# Fitting an antibody to bacterial malate dehydrogenase

An asparagine on one strand of the target is held both by side-chain packing and by hydrogen bonds from the antibody's backbone. The target is a bacterial malate dehydrogenase, possibly just one domain of it, and the binder is an antibody Fv. Every structure and every change in binding here is computed, and none has been confirmed by measurement.

Target sequence: MAKKALVKLNKQNLSFDNDRGQNLKLLNINPNSMNLDVAIYEKNLFIKNSTIAFAHIPKKLKAKIKPLC

Starting design: VH: EVQLQQSGAELVKPGASVKLSCKASGYTSTDYLMYWVKQRPGQGPEWIGEIHVGNGVTKFNEKFKSKATLTVDKSSSTAYIQLSSLTSEDSAVYYCSSNDSPPGSPGAFEYWGQGTTLTVSS VL: DVVMTQTPKFLLVSAGDRVTITCKASQSINSFLAWYQQKPGQSPKLLIYYASTRHTGVPDRFTGSGYGTDFTFTISAVQAEDLAVYFCQQFISAPLTFGGGTKLEIK

H: and L: mark the antibody's heavy and light chains, each numbered sequentially, and residues without a prefix belong to the target. Each mutant is compared with the parent sequence, the best design so far.

## CDR-L1, CDR-L2 and CDR-H3

L:Phe32, in CDR-L1, packs against Asp37, Ser50 and that asparagine, Asn49. Which way does valine in place of L:Phe32 shift affinity? Sharply downward, by prediction. The mutant has no reliable modelled pose, so its contacts cannot be read. A small branched side chain probably cannot fill the ring's space.

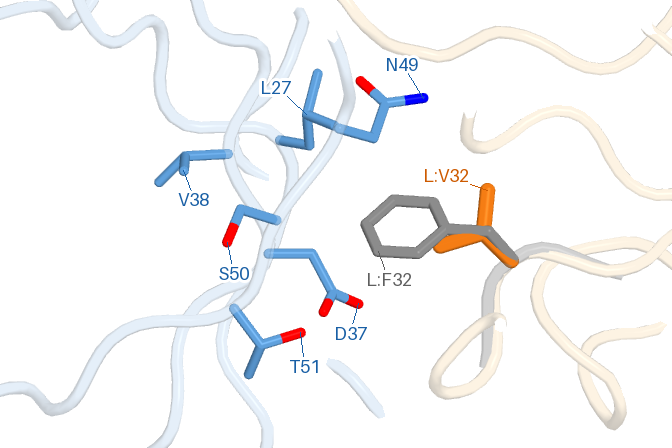
Valine in place of L:Phe32, laid onto the parent's pose near Asp37, Asn49 and Ser50, with the old side chain gray, the new one orange and target residues blue. Each close-up shows one of several predicted models, with close polar atoms joined by dashes; some don't hold up in repeat predictions, and the text doesn't count them.

H:Pro102, in CDR-H3, rests on Leu27. Is a mutant with isoleucine in place of H:Pro102 likely to gain or lose affinity? It is predicted to gain, and the edit is carried forward. Isoleucine keeps Leu27 and also reaches Asn10 and Lys25, so the benefit plausibly comes from burying more surface.

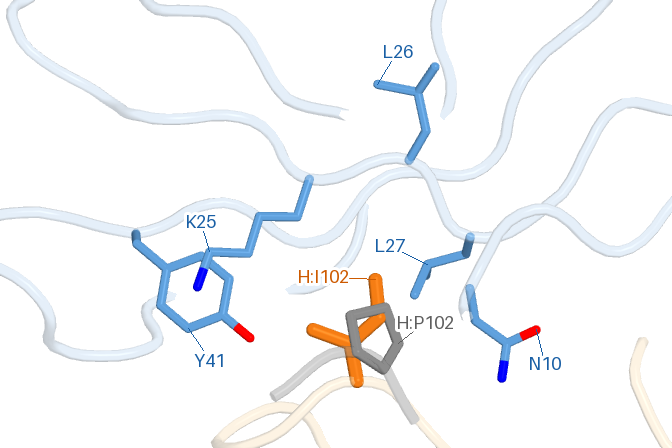
Isoleucine in place of H:Pro102, with Asn10, Lys25 and Leu27.

H:Gly104 only grazes Tyr41 and Phe46, while L:Tyr50, in CDR-L2, packs on Leu6 and Asp37. Does binding go up, go down or stay flat with isoleucine in place of each? Down, in the model. H:Ile104 brushes Asn10, and L:Ile50 packs on Asn10 and Leu27. The pose shifts, and despite new contacts elsewhere, H:Ile102 loses Asn10 and Leu27. Unseating CDR-H3 may be the cost, though neither edit can be blamed alone.

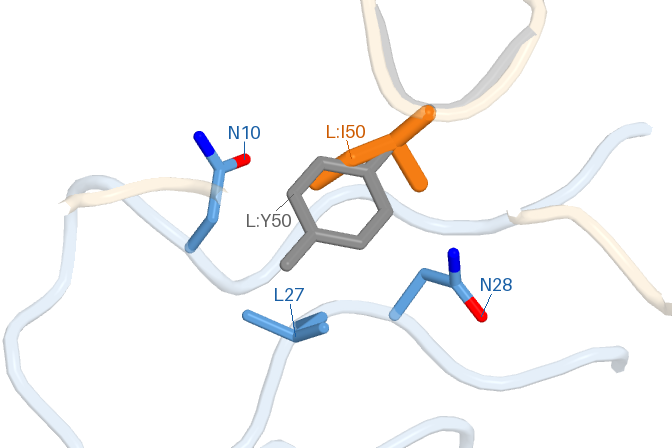
Isoleucine in place of L:Tyr50, with the old binder laid onto the new pose near Asn10, Leu27 and Asn28.

L:Phe32 now touches Leu27 as well as Asp37, Asn49 and Ser50. In which direction does tyrosine in place of L:Phe32 move affinity? The prediction is steeply downward. Tyrosine hydrogen-bonds to Asp37, Thr51 and the backbone of Ser50 and Thr51, but the pose moves, breaking the bonds from L:Asn30 to Thr51 and from L:Tyr49 to Lys8. Accommodating the hydroxyl seems to cost more than its bonds return.

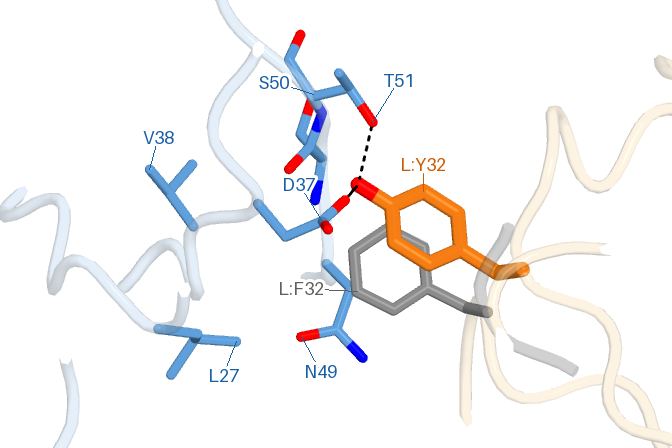
Tyrosine in place of L:Phe32, with Asp37, Asn49, Ser50 and Thr51.

## The heavy-chain loops and CDR-L3

H:Ser101 lies in light contact with Asn10 and Leu27. Would glutamate in place of H:Ser101 gain or lose affinity? A gain is expected, and the edit joins the parent sequence. The longer, negatively charged side chain forms a salt bridge with Lys8, which probably suits this lysine-bearing loop of the target.

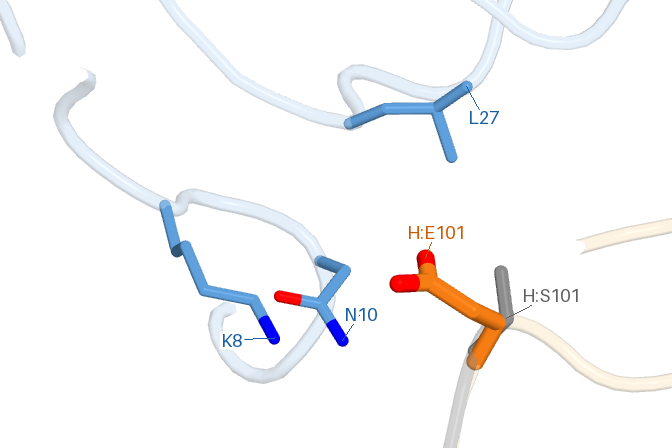
Glutamate in place of H:Ser101, with Lys8, Asn10 and Leu27.

L:Ile92, in CDR-L3, packs on Asn49 and shares a backbone-to-backbone hydrogen bond with it. Is binding up, down or flat with serine in place of L:Ile92? Predicted binding is down. The backbone bond survives but the packing disappears, suggesting that side-chain bulk contributes here too.

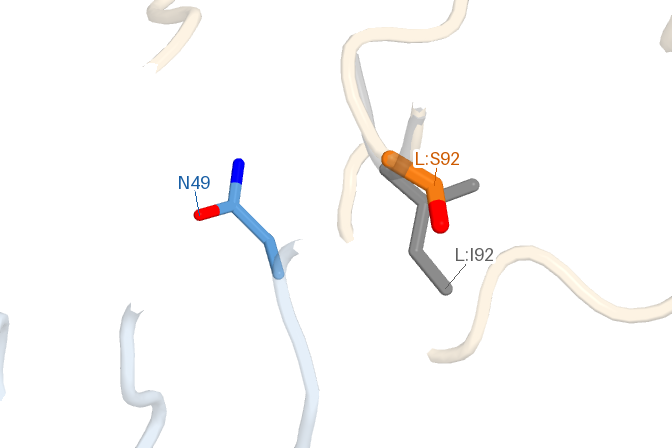
Serine in place of L:Ile92, beside Asn49.

H:Lys59, in CDR-H2, skims Phe46, and H:Ser105 packs against it. Where does affinity go with histidine in place of H:Lys59 and threonine in place of H:Ser105? Upward, by prediction, and both edits are kept. Histidine makes no lasting target contact. Threonine packs on Leu27 and Ala39 and hydrogen-bonds to Tyr41 through both side chain and backbone. H:Gly104 also bonds to Tyr41 and H:Glu101 to Asn10, while H:Asp100 loses a salt bridge with Lys11. Threonine's pairing of methyl and hydroxyl may suit this partly oily, partly polar patch, but no mutant separates the two edits.

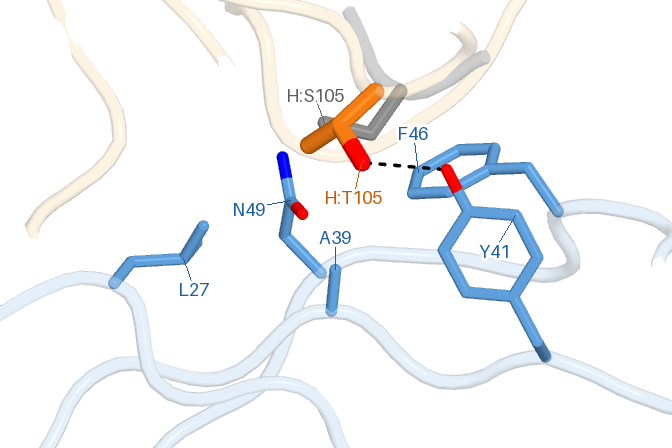
Threonine in place of H:Ser105, with Leu27, Ala39, Tyr41 and Phe46.

## The light-chain aromatics and the middle of CDR-H3

The framework residue L:Tyr49 packs on Lys8 and hydrogen-bonds to it. Is phenylalanine in place of L:Tyr49 likely to gain or lose affinity? It is predicted to lose a great deal. The ring hardly meets Lys8, and H:Glu101 and H:Ile102 shed some packing, although H:Asp100 regains its salt bridge. The missing hydroxyl is an obvious suspect, but these contacts do not settle why the drop is so large.

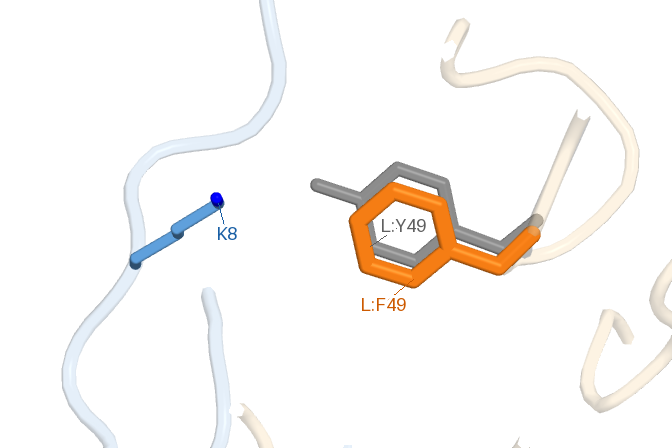
Phenylalanine in place of L:Tyr49, beside Lys8.

L:Phe32 still lies against Asp37, Asn49 and Ser50. Up, down or flat: what does histidine in place of L:Phe32 do to binding? Far down, as computed. The smaller, more polar ring keeps Asn49 and Ser50 but loses Asp37, and L:Tyr49 lets go of Lys8. Taken with valine and tyrosine, this suggests a spot fitted closely to a plain phenyl ring.

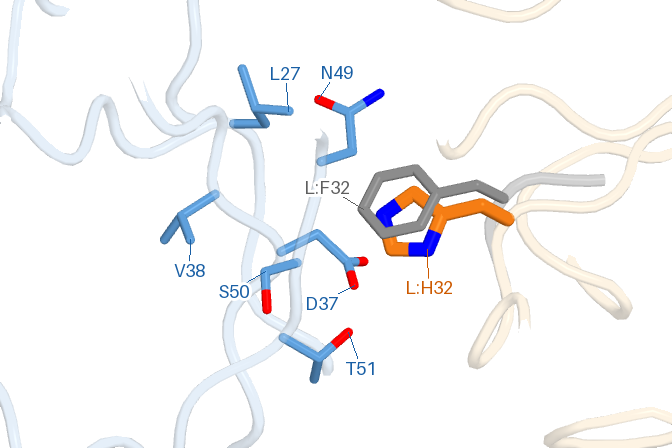
Histidine in place of L:Phe32, with Asp37, Asn49 and Ser50.

H:Pro103 hydrogen-bonds to Tyr41 through its backbone. Which way does leucine in place of H:Pro103 push affinity? Strongly downward, the model predicts. Leucine packs on Lys11 instead, the pose shifts, and H:Glu101 and H:Ile102 both leave Asn10. Proline's rigidity probably holds the loop in a shape that reaches both Asn10 and Tyr41.

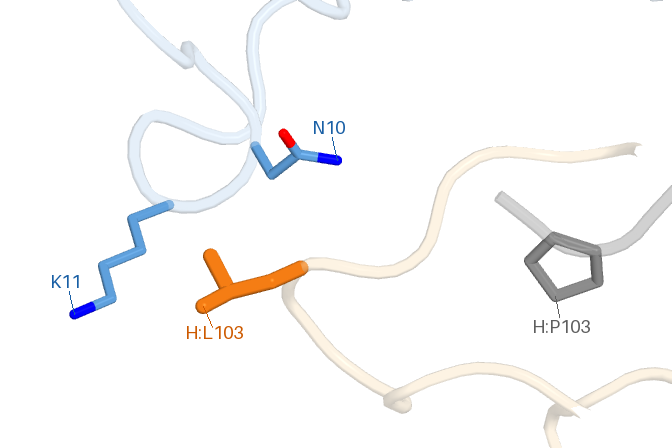
Leucine in place of H:Pro103, with the old binder laid onto the new pose near Asn10 and Lys11.

H:Ile102 covers Asn10, Lys25 and Leu27, and L:Phe32 covers Asp37, Asn49 and Ser50. Does a mutant with histidine in place of both stand to gain or lose? A heavy loss of affinity is expected. No dependable pose emerges. The light-chain edit is already very costly alone, so this says little about histidine at H:102.

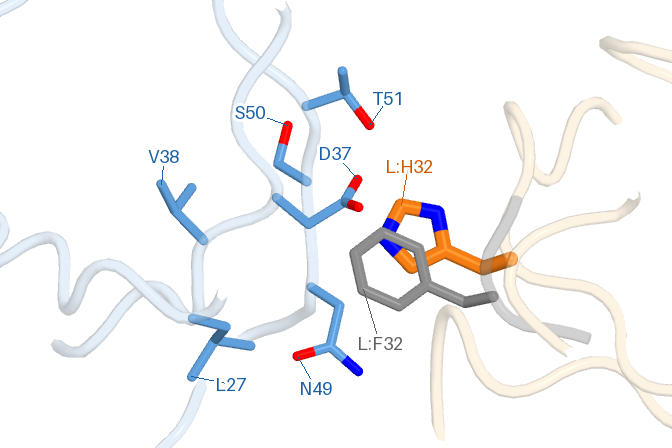
Histidine in place of L:Phe32 in the double mutant, with Asp37, Asn49 and Ser50.

## The light-chain framework, CDR-L2 and CDR-L3

L:Tyr49 retains its packing and hydrogen bond with Lys8 in the parent sequence. Is binding up, down or flat with leucine in place of L:Tyr49? About flat, by prediction, so the parent sequence stands. Leucine has no steady target contact, and H:Thr105 slips off Leu27. The bond to Lys8 therefore appears dispensable, and the contacts do not explain why leucine is tolerated when phenylalanine is not.

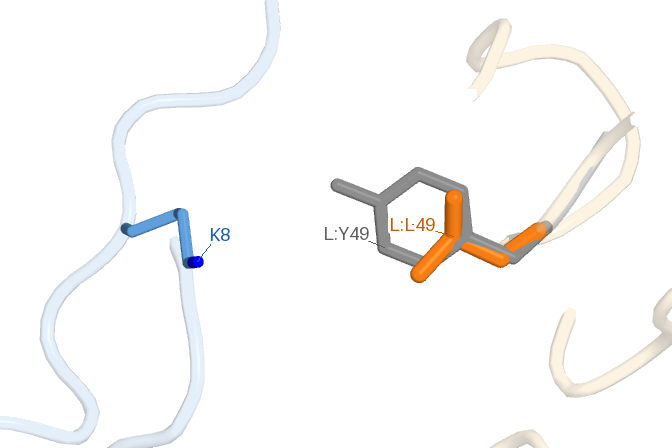
Leucine in place of L:Tyr49, near Lys8.

While L:Tyr49 holds Lys8, the backbone of L:Phe91 bonds to the target's Asn49. How does affinity shift with glutamate in place of L:Tyr49 and glutamine in place of L:Phe91? Far downward, in the model. Glutamate forms a salt bridge with Lys8 and glutamine keeps the backbone bond, but H:Thr105 loses its backbone bond to Tyr41. Removing two rings may loosen the support beneath the loops, though either edit could be responsible.

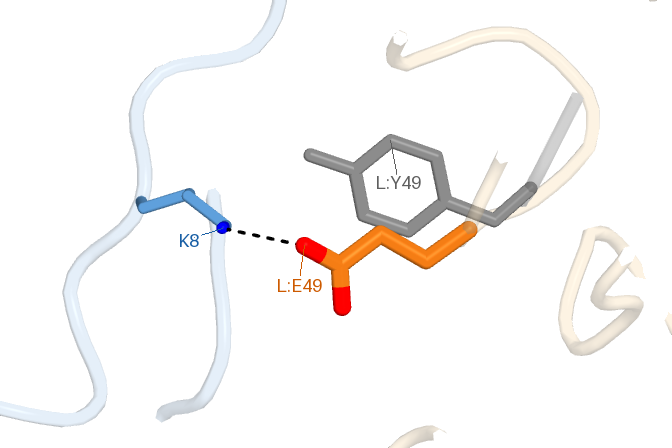
Glutamate in place of L:Tyr49, beside Lys8.

Next to L:Tyr49 and its contact with Lys8, L:Tyr50 packs on Leu6, Asn28 and Asp37. Is affinity gained or lost with isoleucine in place of L:Tyr49 and serine in place of L:Tyr50? A large loss is predicted. Isoleucine makes no stable contact, serine only brushes Leu6 and Asn28, and CDR-H3 loses some packing. Since leucine is tolerated at L:49, the missing ring at L:50 is a plausible cause, but it is never tested alone.

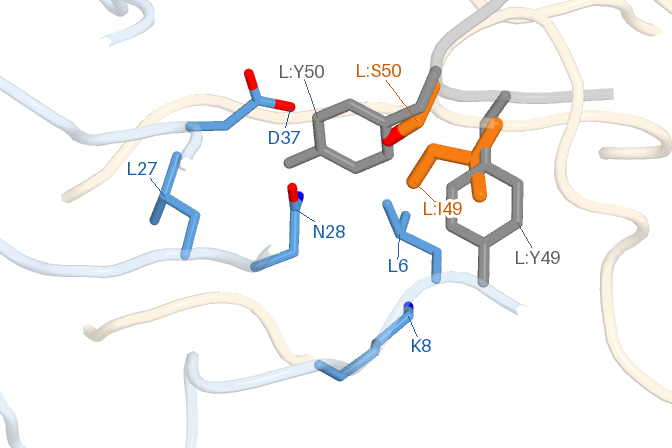
Isoleucine in place of L:Tyr49 and serine in place of L:Tyr50, with Leu6, Lys8, Asn28 and Asp37.

L:Ser93 sits lightly against Phe46, Ile47 and Lys48. Does binding go up, go down or stay flat with arginine in place of L:Ser93? Down, as modelled. Arginine merely grazes Lys48, while H:Thr105 loses its packing on Leu27 and L:Tyr49 its packing on Lys8. A positive charge beside a lysine may be unfavorable.

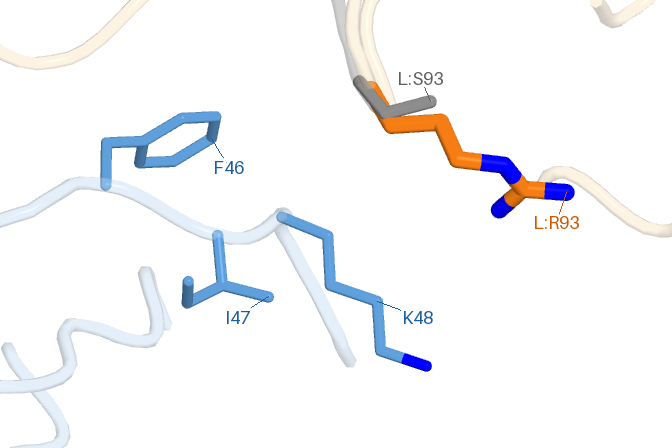
Arginine in place of L:Ser93, with Phe46, Ile47 and Lys48.

## What this target wants

The best design overall carries histidine in place of H:Lys59, glutamate in place of H:Ser101, isoleucine in place of H:Pro102 and threonine in place of H:Ser105, with the light chain unchanged. It is predicted to bind far better than the start, with a confidently modelled interface.

Final design: VH: EVQLQQSGAELVKPGASVKLSCKASGYTSTDYLMYWVKQRPGQGPEWIGEIHVGNGVTHFNEKFKSKATLTVDKSSSTAYIQLSSLTSEDSAVYYCSSNDEIPGTPGAFEYWGQGTTLTVSS VL: DVVMTQTPKFLLVSAGDRVTITCKASQSINSFLAWYQQKPGQSPKLLIYYASTRHTGVPDRFTGSGYGTDFTFTISAVQAEDLAVYFCQQFISAPLTFGGGTKLEIK

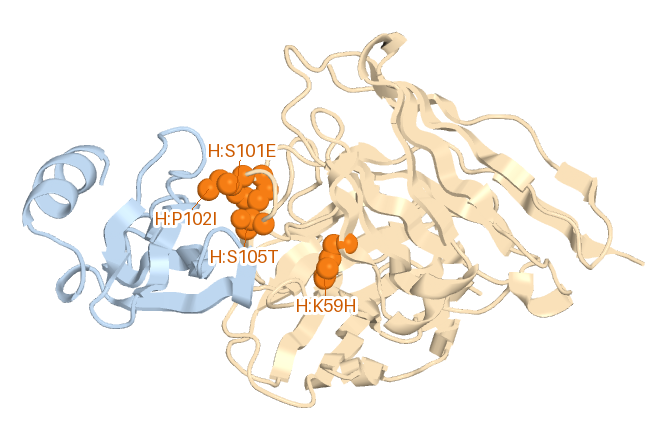
The whole final complex, with the target pale blue, the binder pale orange and the side chains that differ from the start as orange spheres.

The predictions favor a CDR-H3 that spans from Asn10 to Tyr41. That means glutamate at H:101, which ends up bonding to Asn10 rather than Lys8, a branched hydrophobic side chain at H:102 over Lys25 and Leu27, and proline at H:103. Threonine at H:105 fits against Leu27, Ala39 and Tyr41, though its benefit is seen only alongside H:His59.

On the light chain, they favor phenylalanine specifically at L:32, packing bulk at L:92 against Asn49, and probably tyrosine at L:50. Either tyrosine or leucine serves at L:49. They disfavor phenylalanine at L:49, arginine near Lys48, and new hydrogen bonds or packing that come at the price of displacing the established pose.